Engineer: How does a nanobody grip a site where greasy side chains sit among charges and backbone polar groups? The target is an HTH dtxR-type domain-containing protein from Solobacterium.

Target sequence: MSIHKLTAAKIKYLVTLLRLDPSGSGVRSVTLAKELNVSRPSVCAMLTKLAHEGYLNKEYYGIVYLCEKGKEIGKNYSAG

Starting nanobody, numbered sequentially rather than by an antibody scheme: QVQLQESGGGLVQAGGSLRLSCAASGTTSNIFLMGWYRQAPGKERELVAGINIFGFTKYADSVKGRFTISRDNAKNTVYLQMNSLKPEDTAVYYCAVRKFDPDDGYLSYYYWGQGTQVTVSS

Predicted structure:
Amino acid sequence: MSIHKLTAAKIKYLVTLLRLDPSGSGVRSVTLAKELNVSRPSVCAMLTKLAHEGYLNKEYYGIVYLCEKGKEIGKNYSAG
Amino acid sequence: QVQLQESGGGLVQAGGSLRLSCAASGTTSNIFLMGWYRQAPGKERELVAGINIFGFTKYADSVKGRFTISRDNAKNTVYLQMNSLKPEDTAVYYCAVRKFDPDDGYLSYYYWGQGTQVTVSS
């Protein structure tokens, strides 16, 4: 069983998702890709990893929602 | 261990400007959060502005539009540009940082500077 490390890249995604979606209504993956200035394939791969690790849920139409675990990371690593 | 050296405080007339600087030295690898807090007499210490390594910022409502935080990661230095200063901004301003463990992502406890006095006269 591999240990899932909380890398700087994962934190950047979670902080960005929380900032984009404080109400929890969902974020489109294309919006996230634009905000992070990262290719869509790279966003897709990271979102799949974060979903597998329990930080967010992926839904239809490329929409993602932070889980409580993801919200806690986003809050703890925000600017203050 | 991180040592923080603040500078730029002082006495200024209302409407004026000051620029605070805080240089981190010592074991400065993996500094993640840098920020400024302030404490006026009889009040609790409050966040003024923060910035993380990705450049995301946060400001207290009372300073939005007047203060700007920035950082120079190569110098491990954080700045606070304070414009349109008001007597209510009078306080001791503290630099603070938190480090990031690159293996597991946990943040350290806060490292604090000694504080620098900012006094805004009418």

Analyst: Burying nonpolar surface helps, but buried polar groups need partners. All structures and binding outcomes here come from computation, not measurement.

Engineer: Take G50V. The binder's Gly50, in CDR2, grazes the target's Ala79.

Analyst: It is predicted to be damaging. No reliable pose emerges, perhaps because valine crowds a tight spot.

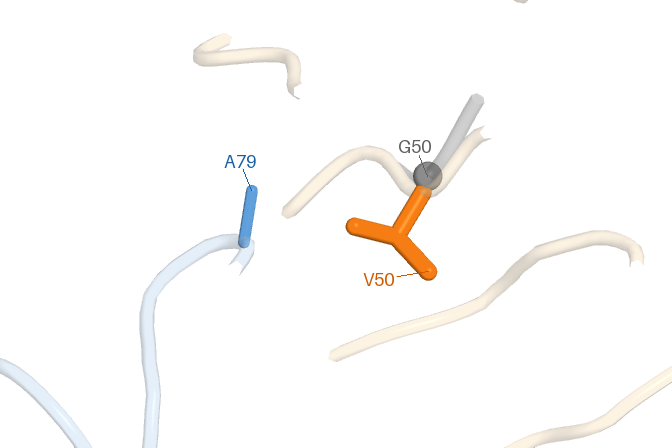
G50V beside the target's Ala79, with old side chains gray, new ones orange and target residues blue. The close-ups each come from a single predicted structure, whose polar contacts are dashed; a bond that most other predictions lack is treated as absent in the text.

Engineer: What about F32D/F54D? Phe32 in CDR1 rests against the target's Ile11 and Tyr77, and Phe54 in CDR2 against its Ile11 and Lys12.

Analyst: This design is less likely to bind, by the model, and cannot be placed confidently. Carboxylates are probably costly to bury against isoleucine.

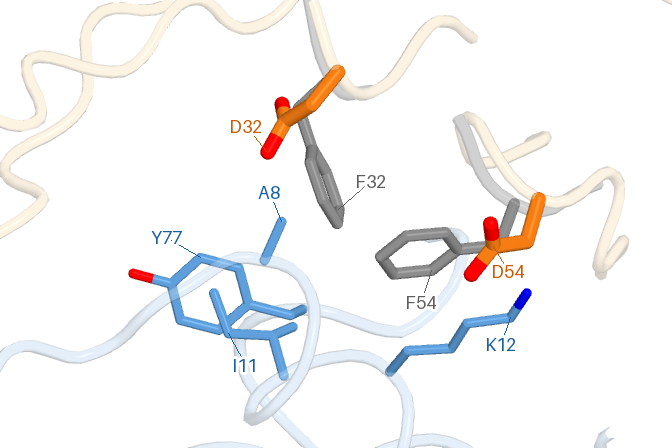
F32D/F54D overlaid on the earlier pose, near the target's Ile11, Lys12 and Tyr77.

Engineer: And F54D/L107I? Phe54 covers the target's Ile11 and Lys12, while Leu107 in CDR3 leans on its Tyr77.

Analyst: The prediction is damaging, with the pose uncertain. Losing the ring may remove nonpolar cover, but isoleucine's different branching could also matter.

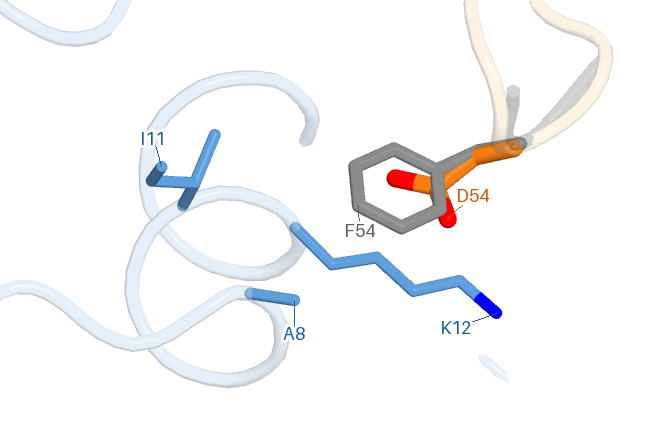
F54D overlaid on the earlier pose, near the target's Ala8, Ile11 and Lys12.

Engineer: F32Y/L107I changes two residues that touch the target's Tyr77, with Phe32 also meeting its Ile11.

Analyst: By the model, binding becomes less likely. Both substitutions are conservative, yet no dependable pose remains to show whether hydroxyl or branching is responsible.

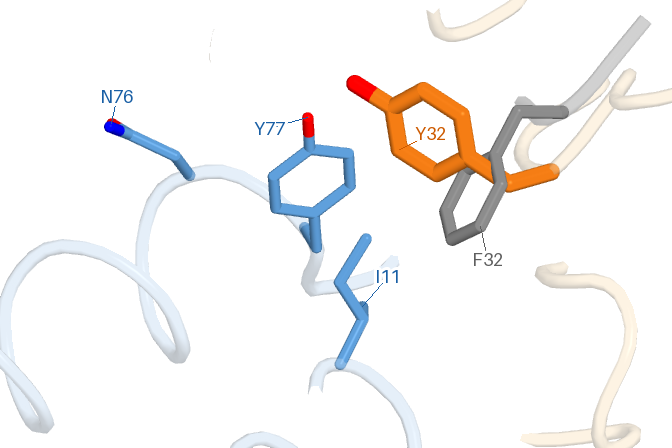
F32Y near the target's Ile11, Asn76 and Tyr77.

Engineer: How does L33I/Y106M fare? Leu33 in CDR1 contacts the target's Ala79, and Tyr106 in CDR3 makes a backbone hydrogen bond with its Tyr77.

Analyst: The pair is predicted to be advantageous and becomes the incumbent, the design to beat. Ile33 skims the target from Asn76 to Ala79, and Met106 just reaches its Tyr77. Such light contacts don't explain the gain.

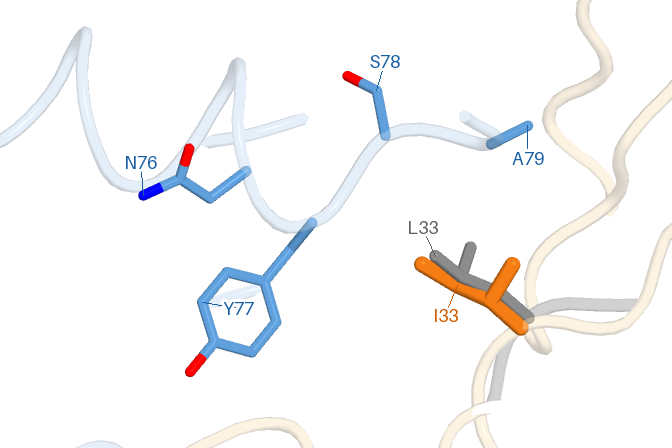
L33I alongside the target's Asn76, Tyr77, Ser78 and Ala79.

Engineer: On that incumbent, consider F32D/S108P. Phe32 lies against the target's Ile11 and Tyr77; Ser108 in CDR3 has no lasting contact.

Analyst: It is far less likely to bind, by the model, and has no trustworthy pose. Aspartate may disrupt a hydrophobic contact, and proline may distort the loop.

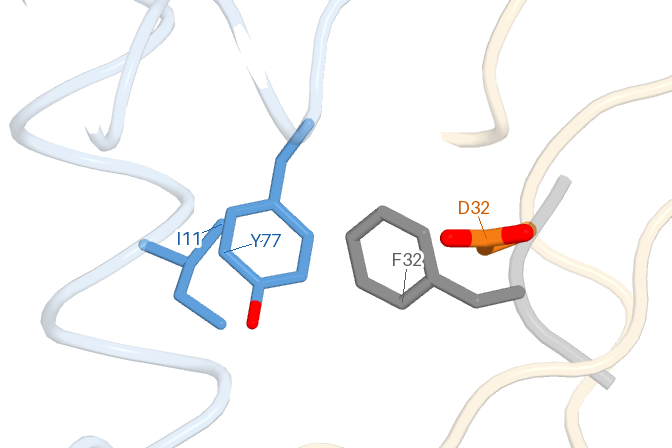
F32D near the target's Ile11 and Tyr77.

Engineer: F54Y adds just a hydroxyl to the ring touching the target's Ile11 and Lys12.

Analyst: That is predicted to be damaging. Tyr54 keeps the target's Lys12 and hydrogen-bonds to its Ala8 backbone, but loses its Ile11. The new bond may not repay the cost of burying a polar group.

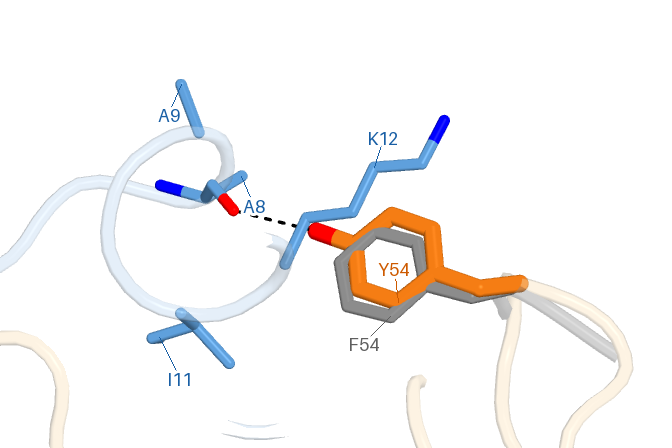
F54Y among the target's Ala8, Ile11 and Lys12.

Engineer: And F32W/N52V? Phe32 meets the target's Ile11 and Tyr77, whose backbone hydrogen-bonds with Asn52 in CDR2.

Analyst: The model finds it tolerated, about level with the incumbent, which stays. Trp32 keeps both contacts, adds the target's Ala8 and bonds to its Tyr77 backbone, while Val52 settles against its Ser78 and Ala79. One hydrogen bond may replace the other.

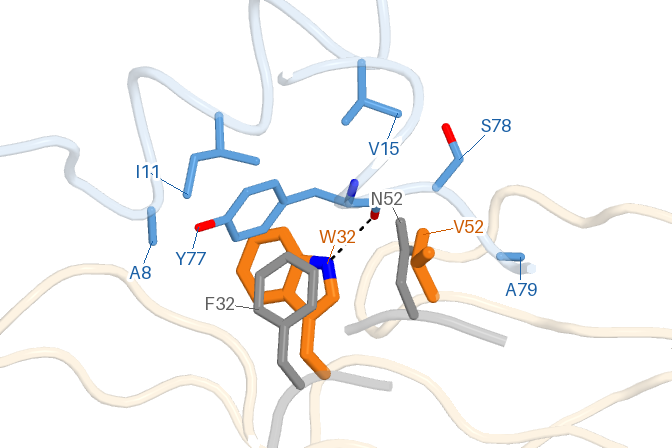
F32W/N52V with the target's Ala8, Ile11, Tyr77, Ser78 and Ala79.

Engineer: What of T57N/F100D? Thr57 in CDR2 brushes the target's Ala79, and Phe100 in CDR3 nestles against its Thr7, Ile11 and Tyr77.

Analyst: The predicted damage is large. Asn57 keeps its faint contact, but Asp100 hardly reaches even the target's Tyr77. The missing ring is the likelier cause, though it is not tested alone.

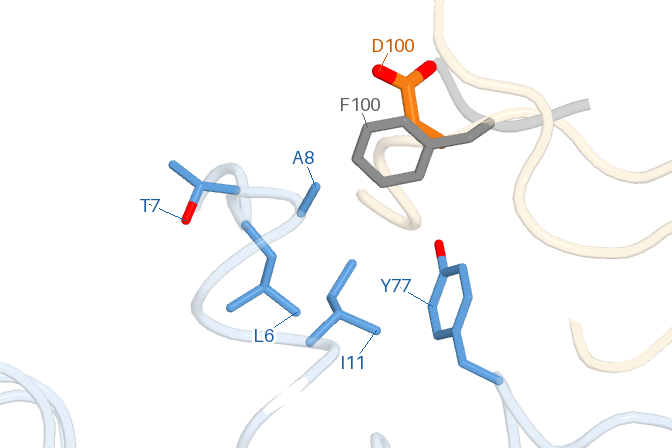
F100D near the target's Thr7, Ile11 and Tyr77.

Engineer: In D103E/L107F, CDR3's Asp103 starts out grazing the target's Lys5, and Leu107 sits against its Tyr77.

Analyst: Binding is less likely, by the model. Glu103 forms a salt bridge with the target's Lys5, and Phe107 touches its Asn76 and Tyr77. These contacts don't explain the loss, although exposed salt bridges often contribute little.

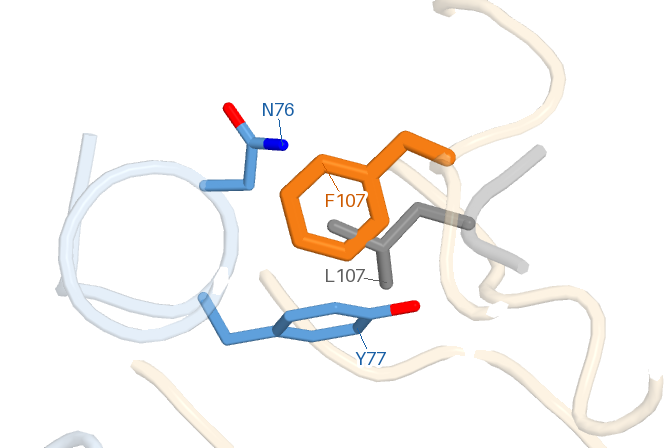
L107F beside the target's Asn76 and Tyr77.

Engineer: What does F32D/F54D do on this incumbent? The rings still flank the target's Ile11, with Phe32 at its Tyr77 and Phe54 at its Lys12.

Analyst: Here it is predicted to be severely damaging, again without a credible pose. The nearby lysine apparently cannot compensate for two charges on a hydrophobic patch.

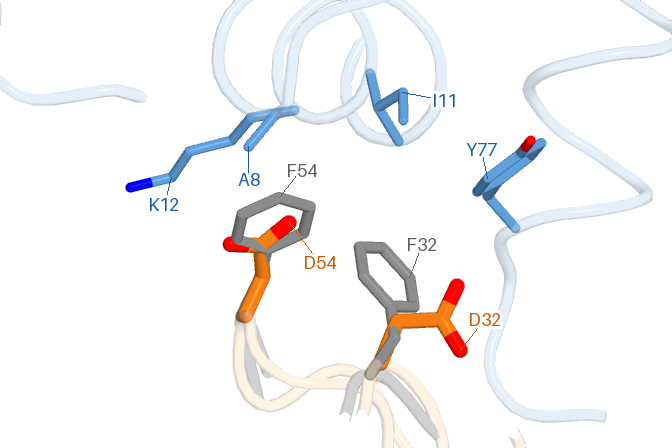
F32D/F54D overlaid on the earlier pose, around the target's Ala8, Ile11, Lys12 and Tyr77.

Engineer: Take K58S/L107F. Lys58 in CDR2 lies along the target's Ala79, and Leu107 against its Tyr77.

Analyst: The model makes this less likely to bind than the incumbent. Ser58 retains the target's Ala79 and Met106 gains its Ile73, but Phe107 holds no stable contact. The ring may fit poorly, though serine could share the blame.

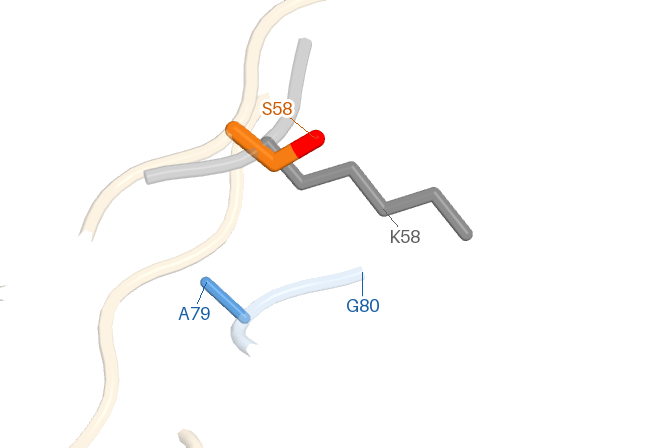
K58S beside the target's Ala79 and Gly80.

Engineer: And I33D/D103W? Ile33 lightly touches the target from Asn76 to Ala79, and Asp103 skims its Lys5.

Analyst: Together they are predicted to be damaging. Trp103 lies against the target's Ile3, His4 and Lys5 and bonds backbone to backbone with its Ser2, while Asp33 disengages. The pose shifts, costing Asn52 its hydrogen bond and Phe56 the target's Val15 and Thr16, which may outweigh the gains.

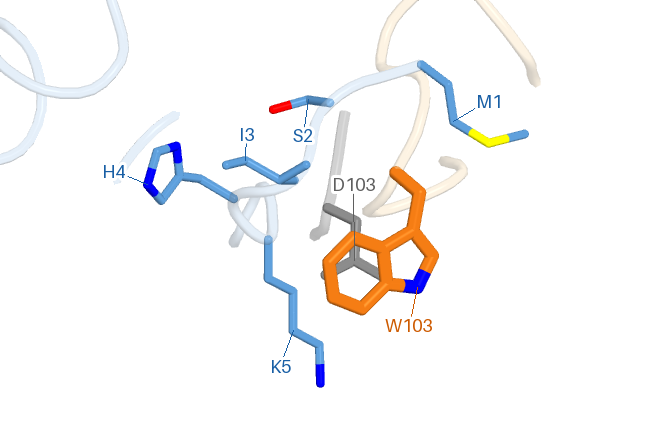
D103W near the target's Ser2, Ile3, His4 and Lys5, with the old binder overlaid on the new pose.

Engineer: F54M replaces the ring against the target's Ile11 and Lys12 with a thioether.

Analyst: This design is more likely to bind, by the model, and becomes the incumbent. Met54 contacts the target's Lys12 and Val15, and the binder's Phe32 and Ile53 also reach that lysine, although Phe56 and Leu107 each lose a contact. A flexible, nonpolar chain plausibly lets its neighbours settle closer.

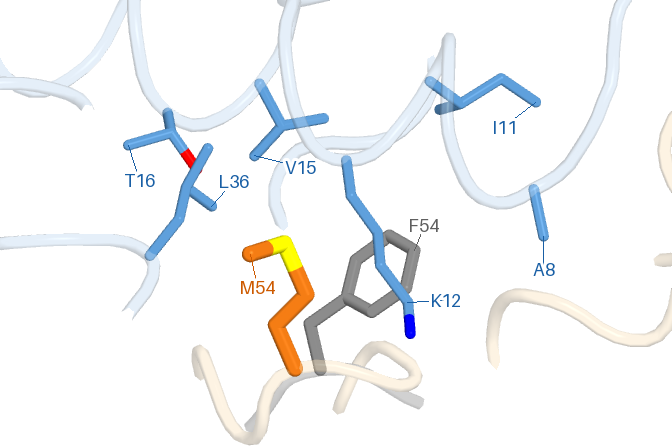
F54M among the target's Ile11, Lys12 and Val15.

Engineer: What about D103S/G105L, both in CDR3? Asp103 now forms a salt bridge with the target's Lys5, and Gly105 makes backbone hydrogen bonds with its Asn76 and Tyr77.

Analyst: The pair is predicted to be advantageous and is carried forward. Ser103 has no persistent contact, while Leu105 reaches the target's Ile11, Tyr55 and Ile73. The binder's Ser29 and Asn30 also gain the target's His4. Added hydrophobic burial may outweigh the lost polar bonds, but neither substitution is isolated.

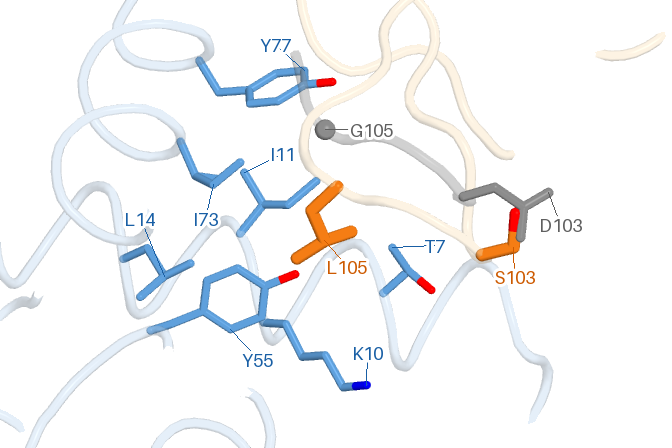
D103S/G105L with the target's Ile11, Tyr55, Ile73 and Tyr77.

Engineer: And I33D/L107Y? Ile33 now presses against the target's Tyr77 and Ala79, and Leu107's backbone hydrogen-bonds with that tyrosine.

Analyst: By the model, it is much less likely to bind, and its pose is unresolved. Aspartate probably suits that nonpolar contact poorly, and tyrosine may add crowding.

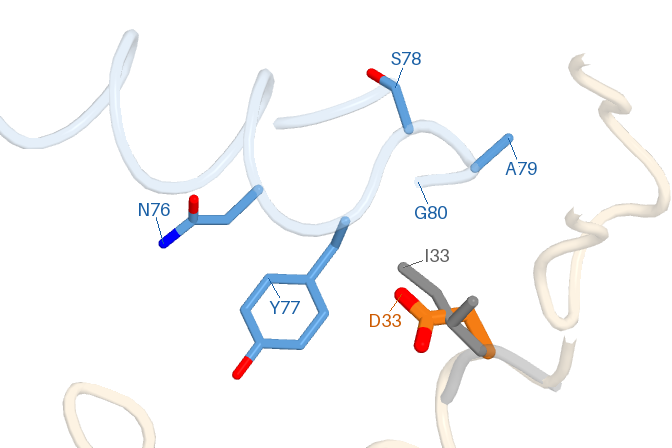
I33D overlaid on the earlier pose, near the target's Tyr77 and Ala79.

Engineer: Which design comes out best?

Analyst: The one carrying L33I/F54M/D103S/G105L/Y106M, which is far more likely to bind than the start, by the model, and has a confidently predicted interface.

Final sequence: QVQLQESGGGLVQAGGSLRLSCAASGTTSNIFIMGWYRQAPGKERELVAGINIMGFTKYADSVKGRFTISRDNAKNTVYLQMNSLKPEDTAVYYCAVRKFDPSDLMLSYYYWGQGTQVTVSS

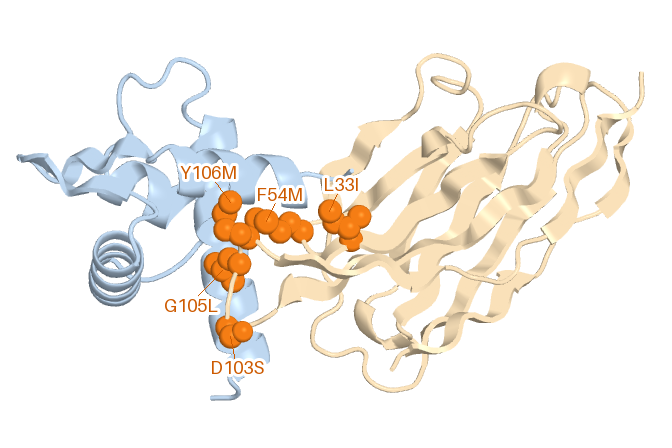
The final complex, with the target pale blue, the binder pale orange and side chains differing from the start as orange spheres.

Engineer: So what does this target want?

Analyst: The predictions favor nonpolar cover around its Ile11 and Tyr77, supplied by the binder's Phe32, Phe100 and Leu105, with that leucine extending to the target's Tyr55 and Ile73. At binder position 54, facing the target's Lys12 and Val15, they prefer methionine to phenylalanine, and phenylalanine to tyrosine. The binder's Phe56 covers the target's Val15 and Arg19, while Ile33 and Asn52 hold the stretch from its Tyr77 to Ala79 through packing and backbone hydrogen bonds.

They disfavor valine at binder position 50 and designs with aspartate at 32, 33, 54 or 100 or a replacement for Leu107, though those aspartate and Leu107 substitutions only appear in pairs. A salt bridge to the target's Lys5 looks dispensable.